# Editing a helical minibinder against bacterioferritin-associated ferredoxin

Target, a bacterioferritin-associated ferredoxin: MDIESLKESIETKVYHIQPDREVPLHEHPTLDEVFYCVQGSGFGVLEDQEIELNPGDVFVAPAGKMHSIRNDEPIVLTAILIPVNRIVCHCNQVSYADIRKAMACGARTVEEIQEITGAGTGCGNCIGEIEHILSMACGCNNVSMDDAVKALHGGADTVEKMVEATGAGNGCGKCKHLLQNIIDIKR

Starting minibinder, 68 residues: GNISKEDEKEIEKAVELAEEIIEILAKEKGLSEEEVKILKKFINNLVKLVKSGIISIEMFYAIIASLQ

The predicted pose of the binder on its target:
């Protein structure tokens, strides 16, 4: 991807975060998020560490990495969201897109993902990540597979109805093939 | 790890461009001296990420361009 195409795909957001509101852990499955502190102070929070943020400091949340913000005073952050080709299994070079494609074709278990893609058959470090991917219909909008199946049984029997009922596929639309497969096979 | 002399020169050119863009933004948006200082600190931190391999030089250019 050239620089101009990459620039056109980058999204920038400004967050004003008050200290009395908790920011829950969340992730962006295919976006790296680069934060920089504009004003105030706080911490970028990963599951295993916290990174102090003062004006000008940078905090990077790689695609698929759960993160949040903790602050004892008001903080202003600019977030730069950058699309990436996320590799989930580095041993076998299996991408997030490969796993989602397998899910859109009916894969629902780690064993099925391993058989189709080879992911998780090397060092095994990515199995937990694969399990999380399998649990989500839409990671961006925090819609689980369970939520999607419940909506289907509640009458959301088209992709459009599923999007309306759950929010899955709002925005980027990348999960719509999986939503169609869920509808087709009823799981 | 070690970066090549060609990569070091490319990074130096990218920093010069980023500083020029900051000056343009400061005039267009009326940034204060403190806001310019913060933005320059951000750019320096991005350069560290490029040198460490966390982000690519192409990503650096795209981020800088997105600030406009």
């Amino acid at each position: 991807m050239d620089i101009e195409s990459l620039k056109e795909s980058i999204e920038t957001k400004v967050y004003h975060i008050q200290p009395d509101r908790e920011v829950p852990l969340h992730e962006h499955p295919t976006l790296d998020e680069v934060f920089y502190c504009v004003q105030g102070s706080g911490f970028g929070v990963l599951e295993d560490q916290e990174i102090e943020l003062n004006p000008g400091d940078v905090f990077v949340a790689p695609a698929g990495k759960m993160h949040s913000i903790r602050n004892d005073e008001p903080i202003v952050l600019t977030a730069i969201l950058i699309p990436v080709n996320r590799i989930v299994c580095h041993c076998n070079q299996v991408s997030y897109a490969d796993i989602r494609k397998a899910m859109a074709c009916g894969a629902r278990t780690v064993e099925e993902i391993q058989e189709i893609t080879g992911a998780g058959t090397g060092c095994g470090n990515c199995i937990g990540e694969i399990e999380h991917i399998l649990s989500m219909a839409c990671g961006c909008n925090n819609v689980s597979m369970d939520d999607a199946v419940k909506a289907l049984h509640g009458g959301a029997d088209t992709v459009e109805k599923m999007v309306e009922a759950t929010g899955a596929g709002n925005g980027c639309g990348k999960c719509k093939h999986l939503l169609q497969n869920i509808i087709d096979i009823k799981r | 790890g070690n970066i090549s002399k060609e990569d070091e020169k490319e990074i130096e050119k990218a920093v010069e461009l980023a500083e020029e863009i900051i000056e343009i933004l400061a005039k267009e948006k009326g940034l204060s001296e403190e806001e310019v200082k913060i933005l320059k600190k951000f750019i320096n931190n991005l350069v560290k990420l490029v040198k460490s391999g966390i982000i690519s030089i192409e990503m650096f250019y795209a981020i800088i361009a997105s600030l406009q």

The site combined a face of strands, including target V34, Y36, V58, V60, I80 and I82, with a helical stretch carrying target I3, L6 and K7. Binder helix 2 lay along the strands, while helix 3 bridged the strands and the target helix.

All structures and binding effects described here were computed, and none was measured. Each candidate was built from the baseline, the best design up to that point, and compared with it. Edits always refer to the binder.

## The middle of helix 2 and the face of helix 3

Candidate 1, F42->Y/N45->G/A62->L, was predicted to bind far more weakly and had no reliable placement on the target. In the baseline, binder F42 lay against target Y36 and V58, N45 hydrogen-bonded to the backbone of target G56, and A62 touched target L6. Glycine cannot make that side-chain bond, and the other edits added bulk, so any of them could have contributed.

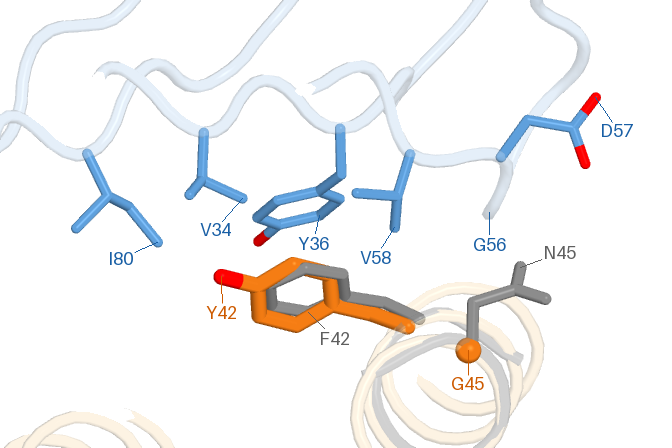
F42->Y and N45->G, laid onto the baseline pose near target Y36, G56 and V58, with old side chains gray, new ones orange and target residues blue. Only one of the repeated predictions is pictured each time, with dashes for its possible hydrogen bonds; the discussion ignores those that don't recur across predictions.

Candidate 2, A65->L/S66->A, left predicted binding about the same. Binder L65 met target K7 as alanine had, and A66 settled against target I10, whereas serine had only grazed target K7 and T12. The baseline was retained.

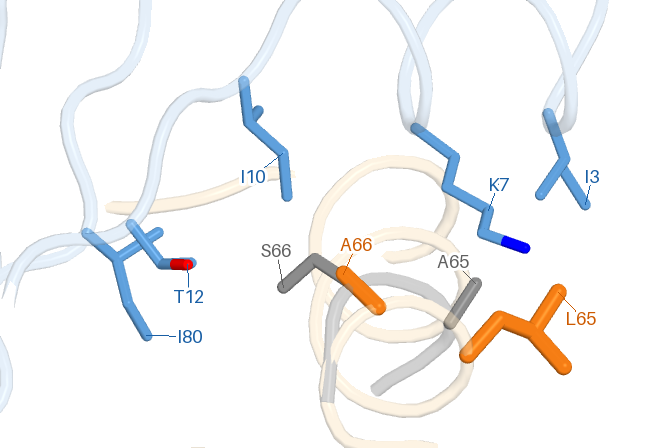
A65->L and S66->A beside target K7, I10 and T12.

With F42->H/L49->R, candidate 3 was predicted to bind much more weakly. No dependable pose emerged. Binder F42 and L49 had covered target V58 and V60, respectively, and polar or charged replacements probably suited those nonpolar side chains poorly.

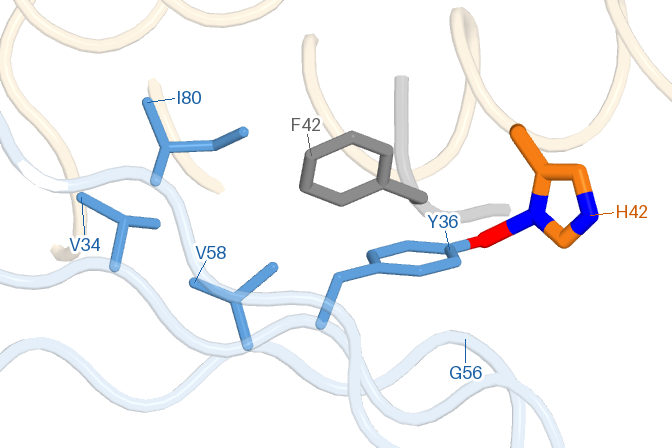
F42->H near target Y36 and V58.

Candidate 4 carried K41->Q/N45->H and was predicted to bind far more weakly, with its position left uncertain. Binder K41 had formed a salt bridge with target D57 and a hydrogen bond to the backbone of target P55. Glutamine lacks the charge, and histidine may not reproduce the bond from binder N45 to target G56.

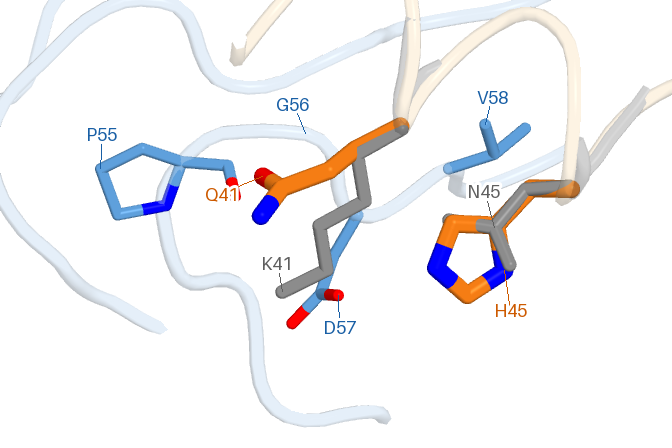
K41->Q and N45->H, laid onto the baseline pose by target P55, G56 and D57.

For candidate 5, F42->N/Y61->F/L67->F, the prediction was much weaker binding, without a credible pose. Binder Y61 had touched target I3, and L67 had scarcely reached target Y36. Exchanging the F42 ring for a small polar amide seemed the likeliest cause, though it was not tested separately.

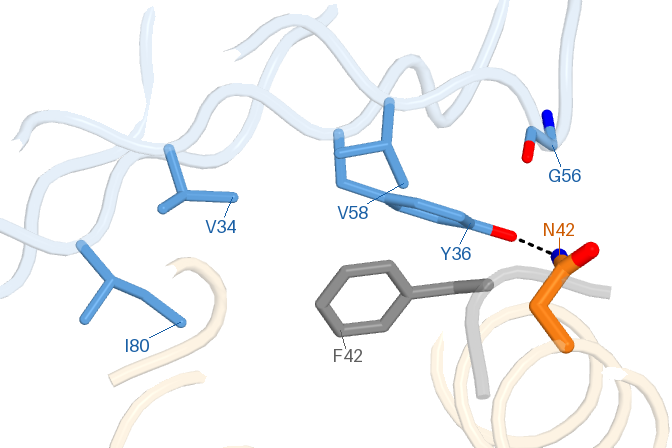
F42->N beside target Y36 and V58.

## The edge near target P55

Candidate 6, I38->F/A62->G, was predicted to bind far more weakly and could not be placed reliably. Binder I38 had rested on target P55, where a ring may have been too bulky. Glycine also removed the methyl group facing target L6 and tends to destabilize helices.

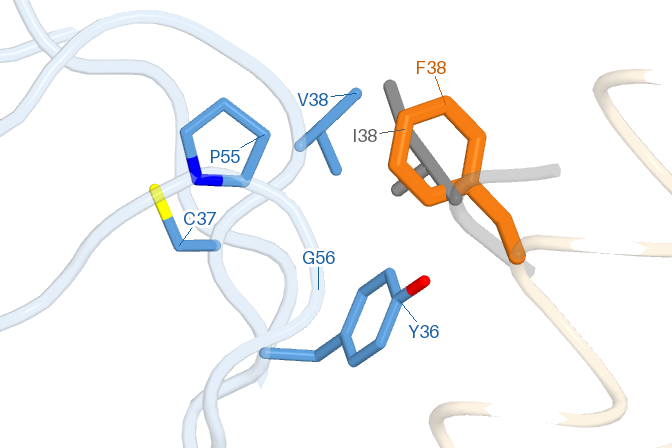
I38->F near target P55 and Y36.

Candidate 7, I38->H/L46->I, was predicted to bind more weakly. Binder H38 still touched target P55, and I46 reached target V58, where leucine had merely brushed target V34. Binder I63, however, lost target I82, suggesting that the new contact came at a cost to helix 3.

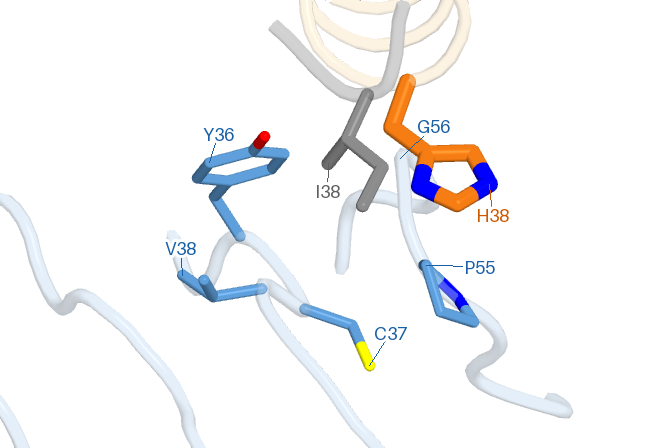
I38->H beside target P55.

## The loop and the beginning of helix 3

In candidate 8, I22->V/S52->N/M59->I made little difference to predicted binding. Binder positions 22 and 52 stayed clear of the target, and I59 kept methionine's contacts with target L6 and I82. Binder I54 gained target V60 while I63 lost target I82. The edits were not kept.

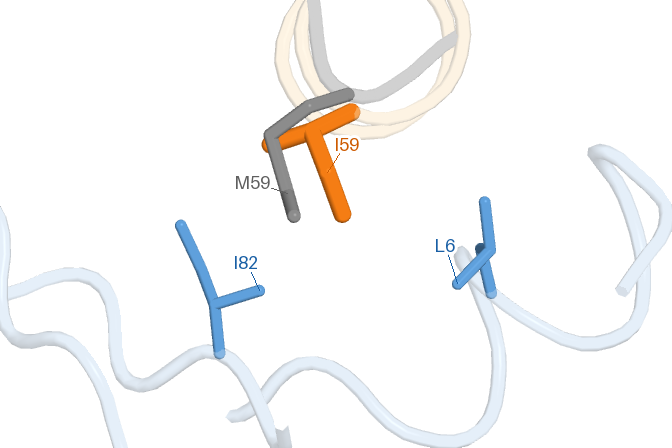
M59->I between target L6 and I82.

Candidate 9, M59->I/S66->V, was predicted to bind about as tightly as the baseline and was set aside. Binder I59 again touched target L6 and I82, while V66 made firmer contact with target K7 than serine had, to no evident benefit.

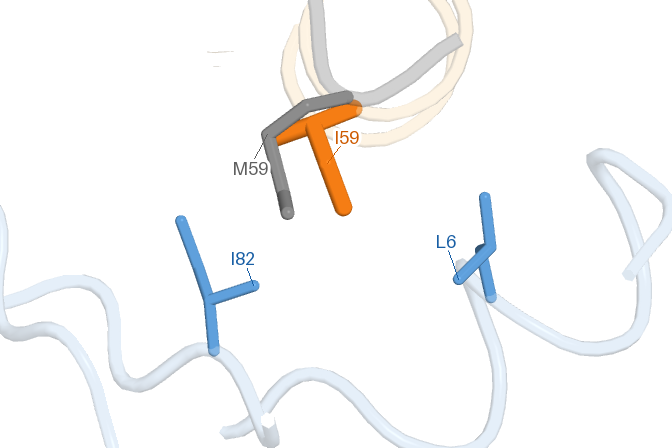
M59->I with target L6 and I82.

Candidate 10, I55->Y/E58->L, was predicted to bind more tightly and became the baseline. In the binder loop, I55 had made no lasting target contact. Tyrosine hydrogen-bonded to target D32 and lay against target V34 and I82, its polar tip and nonpolar ring matching that mixed surface. Binder L58 nestled against target I3, which glutamate had hardly reached, and A62 gained target K7. Both edits plausibly helped, but their shares could not be separated.

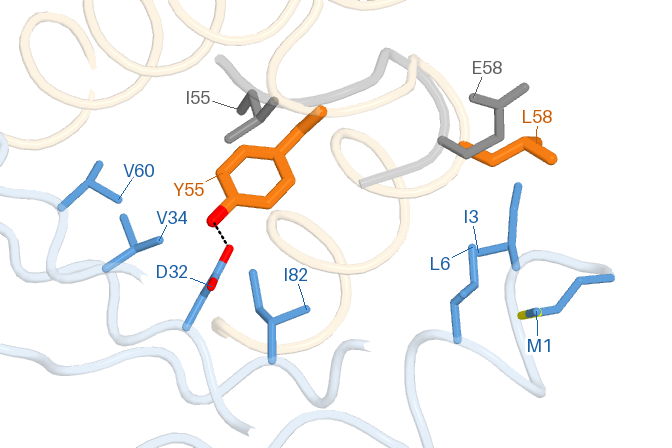
I55->Y and E58->L among target I3, D32, V34 and I82.

## The strand face and its margins

Predicted binding was essentially unchanged for candidate 11, K5->P/K27->E/I38->N, and the baseline stood. The helix 1 edits lay away from the target. Binder N38 still met target P55, suggesting that this edge accepted a compact polar residue. Binder M59 gained target I10, while A62 lost target K7.

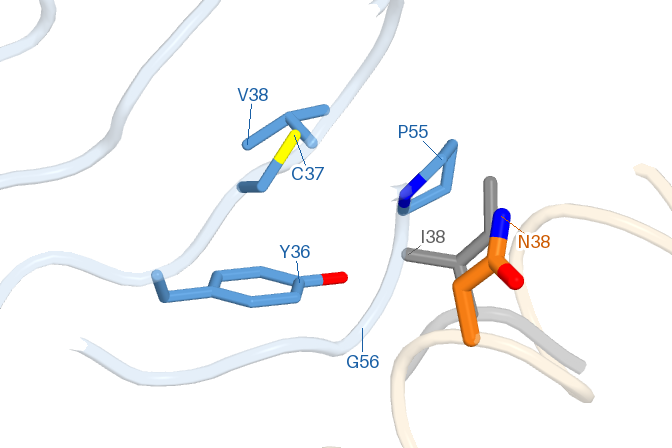
I38->N next to target P55.

Candidate 12, I38->R/F42->W/A65->R, was predicted to bind far more weakly, with no trustworthy pose. Binder F42 had been sitting against target Y36, V58 and I80, where tryptophan may not have fitted. The arginines also enlarged the side chains facing target P55 and K7, the latter bringing like charges together.

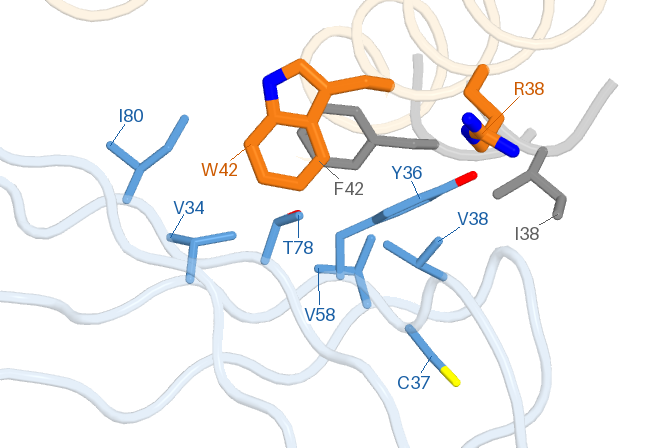
F42->W and I38->R near target Y36, V38, V58 and I80.

K41->Y/Y55->L/A62->Y gave candidate 13 much weaker predicted binding and no settled placement. The edits removed the charge paired with target D57 and the hydroxyl bonded to target D32, and put a large ring where alanine had faced target L6 and K7. Each was a plausible liability.

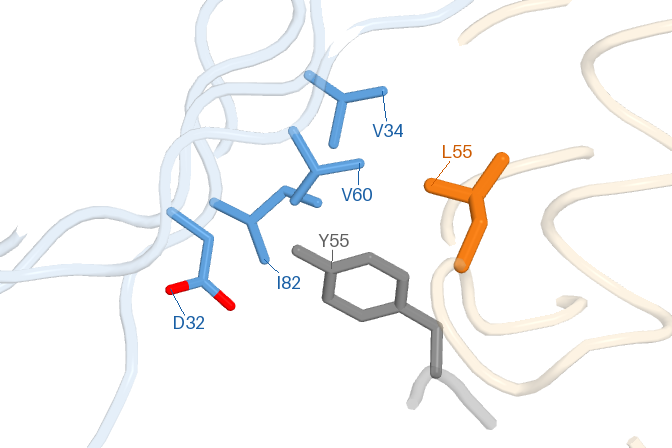
Y55->L near target D32, V34 and I82.

Candidate 14, F42->V/L58->F/Y61->T, was predicted to bind about equally well and was not adopted. Binder V42 kept target Y36 and touched G56 but gave up V58 and I80, while binder L46 picked up target V58. Binder F58 extended from target I3 to D2 and L6, and T61 still met target I3. Position 42 could therefore do without a ring, although the added contacts may have compensated.

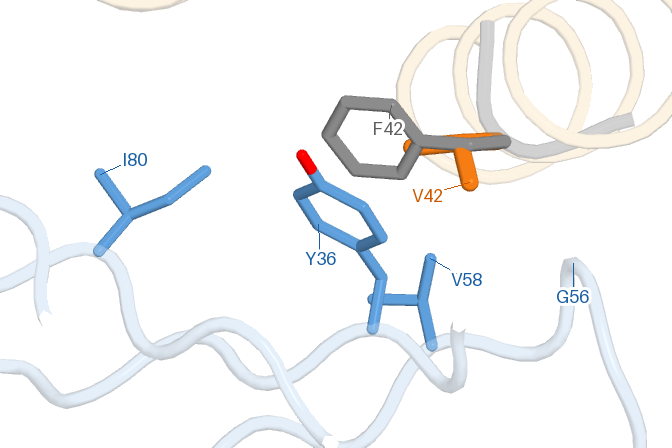
F42->V beside target Y36, G56 and V58.

Candidate 15, I38->N/V47->I/A65->L, was predicted to bind more tightly, and all its edits entered the baseline. Binder N38 and L65 kept their predecessors' partners, target P55 and K7, and position 47 remained out of contact. Binder M59 gained target I10, but it had also done so in candidate 11, so the contacts did not explain the improvement. I38->N and A65->L had each appeared in a neutral candidate, and no single edit could be credited.

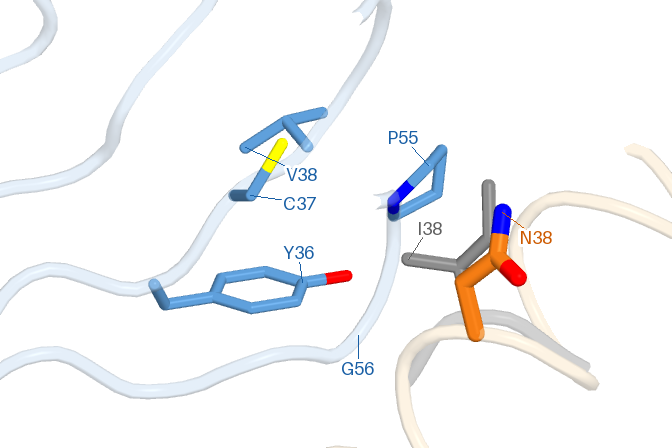
I38->N by target P55 and Y36.

## The flanks and the support behind helix 3

For candidate 16, E35->D/L39->V/L65->N, binding was predicted to be weaker. Binder D35 lost glutamate's marginal contact with target Y36, and V39 only skimmed the ring that leucine had leaned on. Binder N65 still touched target K7. Reduced coverage of target Y36, or a more polar partner for the lysine's hydrocarbon stem, could have been responsible.

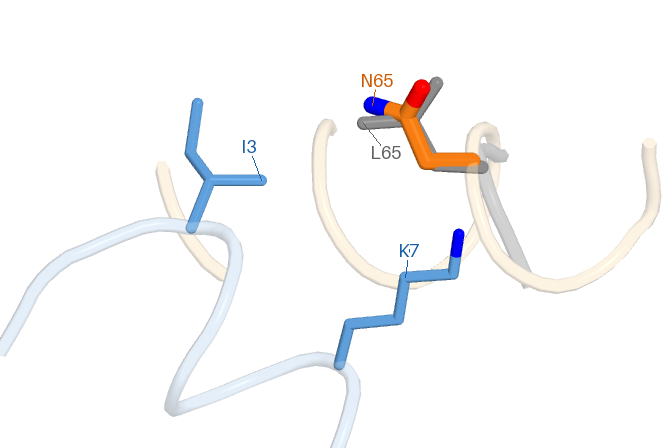
L65->N near target I3 and K7.

Candidate 17, A14->M/M59->I/F60->L, was predicted to bind much more weakly. Binder I59 kept target I82 but lost L6 and I10, while binder A62 lost target K7 and S66 lost target I10. Neither binder position 14 nor 60 contacted the target steadily. Since M59->I had been tolerated earlier, those edits may have shifted helix 3 from within the fold, or isoleucine may have suited this baseline less well.

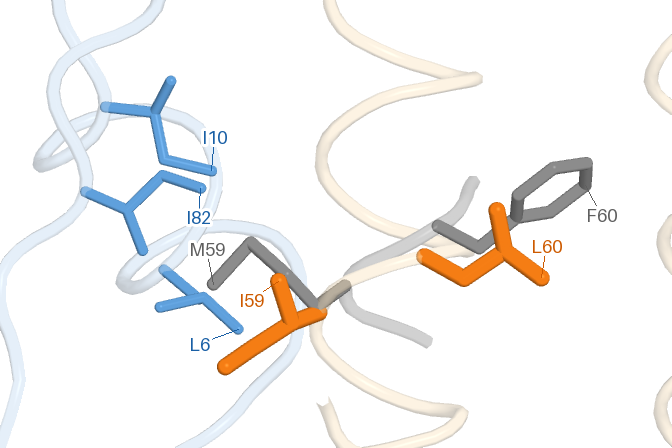
M59->I and F60->L with target L6, I10 and I82.

## The resulting interface

The best design was candidate 15, which differed from the start by I38->N/V47->I/I55->Y/E58->L/A65->L. It was predicted to bind far more tightly than the starting minibinder, in a well-defined pose.

Final sequence: GNISKEDEKEIEKAVELAEEIIEILAKEKGLSEEEVKNLKKFINNLIKLVKSGIYSILMFYAIILSLQ

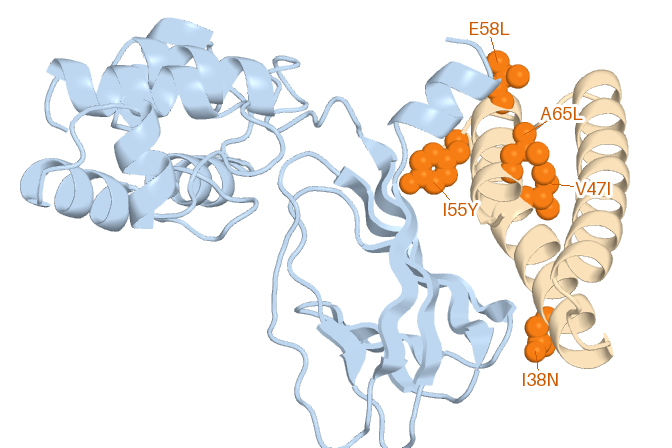
The final complex, with the target pale blue, the binder pale orange and side chains that differ from the start as orange spheres.

Most edits came in groups, so preferences at single positions remained inferences. On helix 2, the predictions favored nonpolar residues at binder 39, 42 and 49, covering target Y36, V58 and V60. They also favored keeping binder K41 and N45 to pair with target D57 and the neighboring backbone, with a compact residue such as asparagine at binder 38.

In the loop and helix 3, they favored binder Y55 beside target D32, V34 and I82, and a hydrophobic residue at binder 58 against target I3. The best design also had binder M59 and I63 bridging to target I82, a small A62 facing target L6, and L65 along target K7.

The changes to avoid, according to these predictions, were polar or larger side chains at binder 42, rings or arginine at 38, glycine or bulk at 62, and loss of the polar contacts at 41, 45 and 55. Edits at binder 14 and 60 also warranted caution, even though neither position held a contact with the target.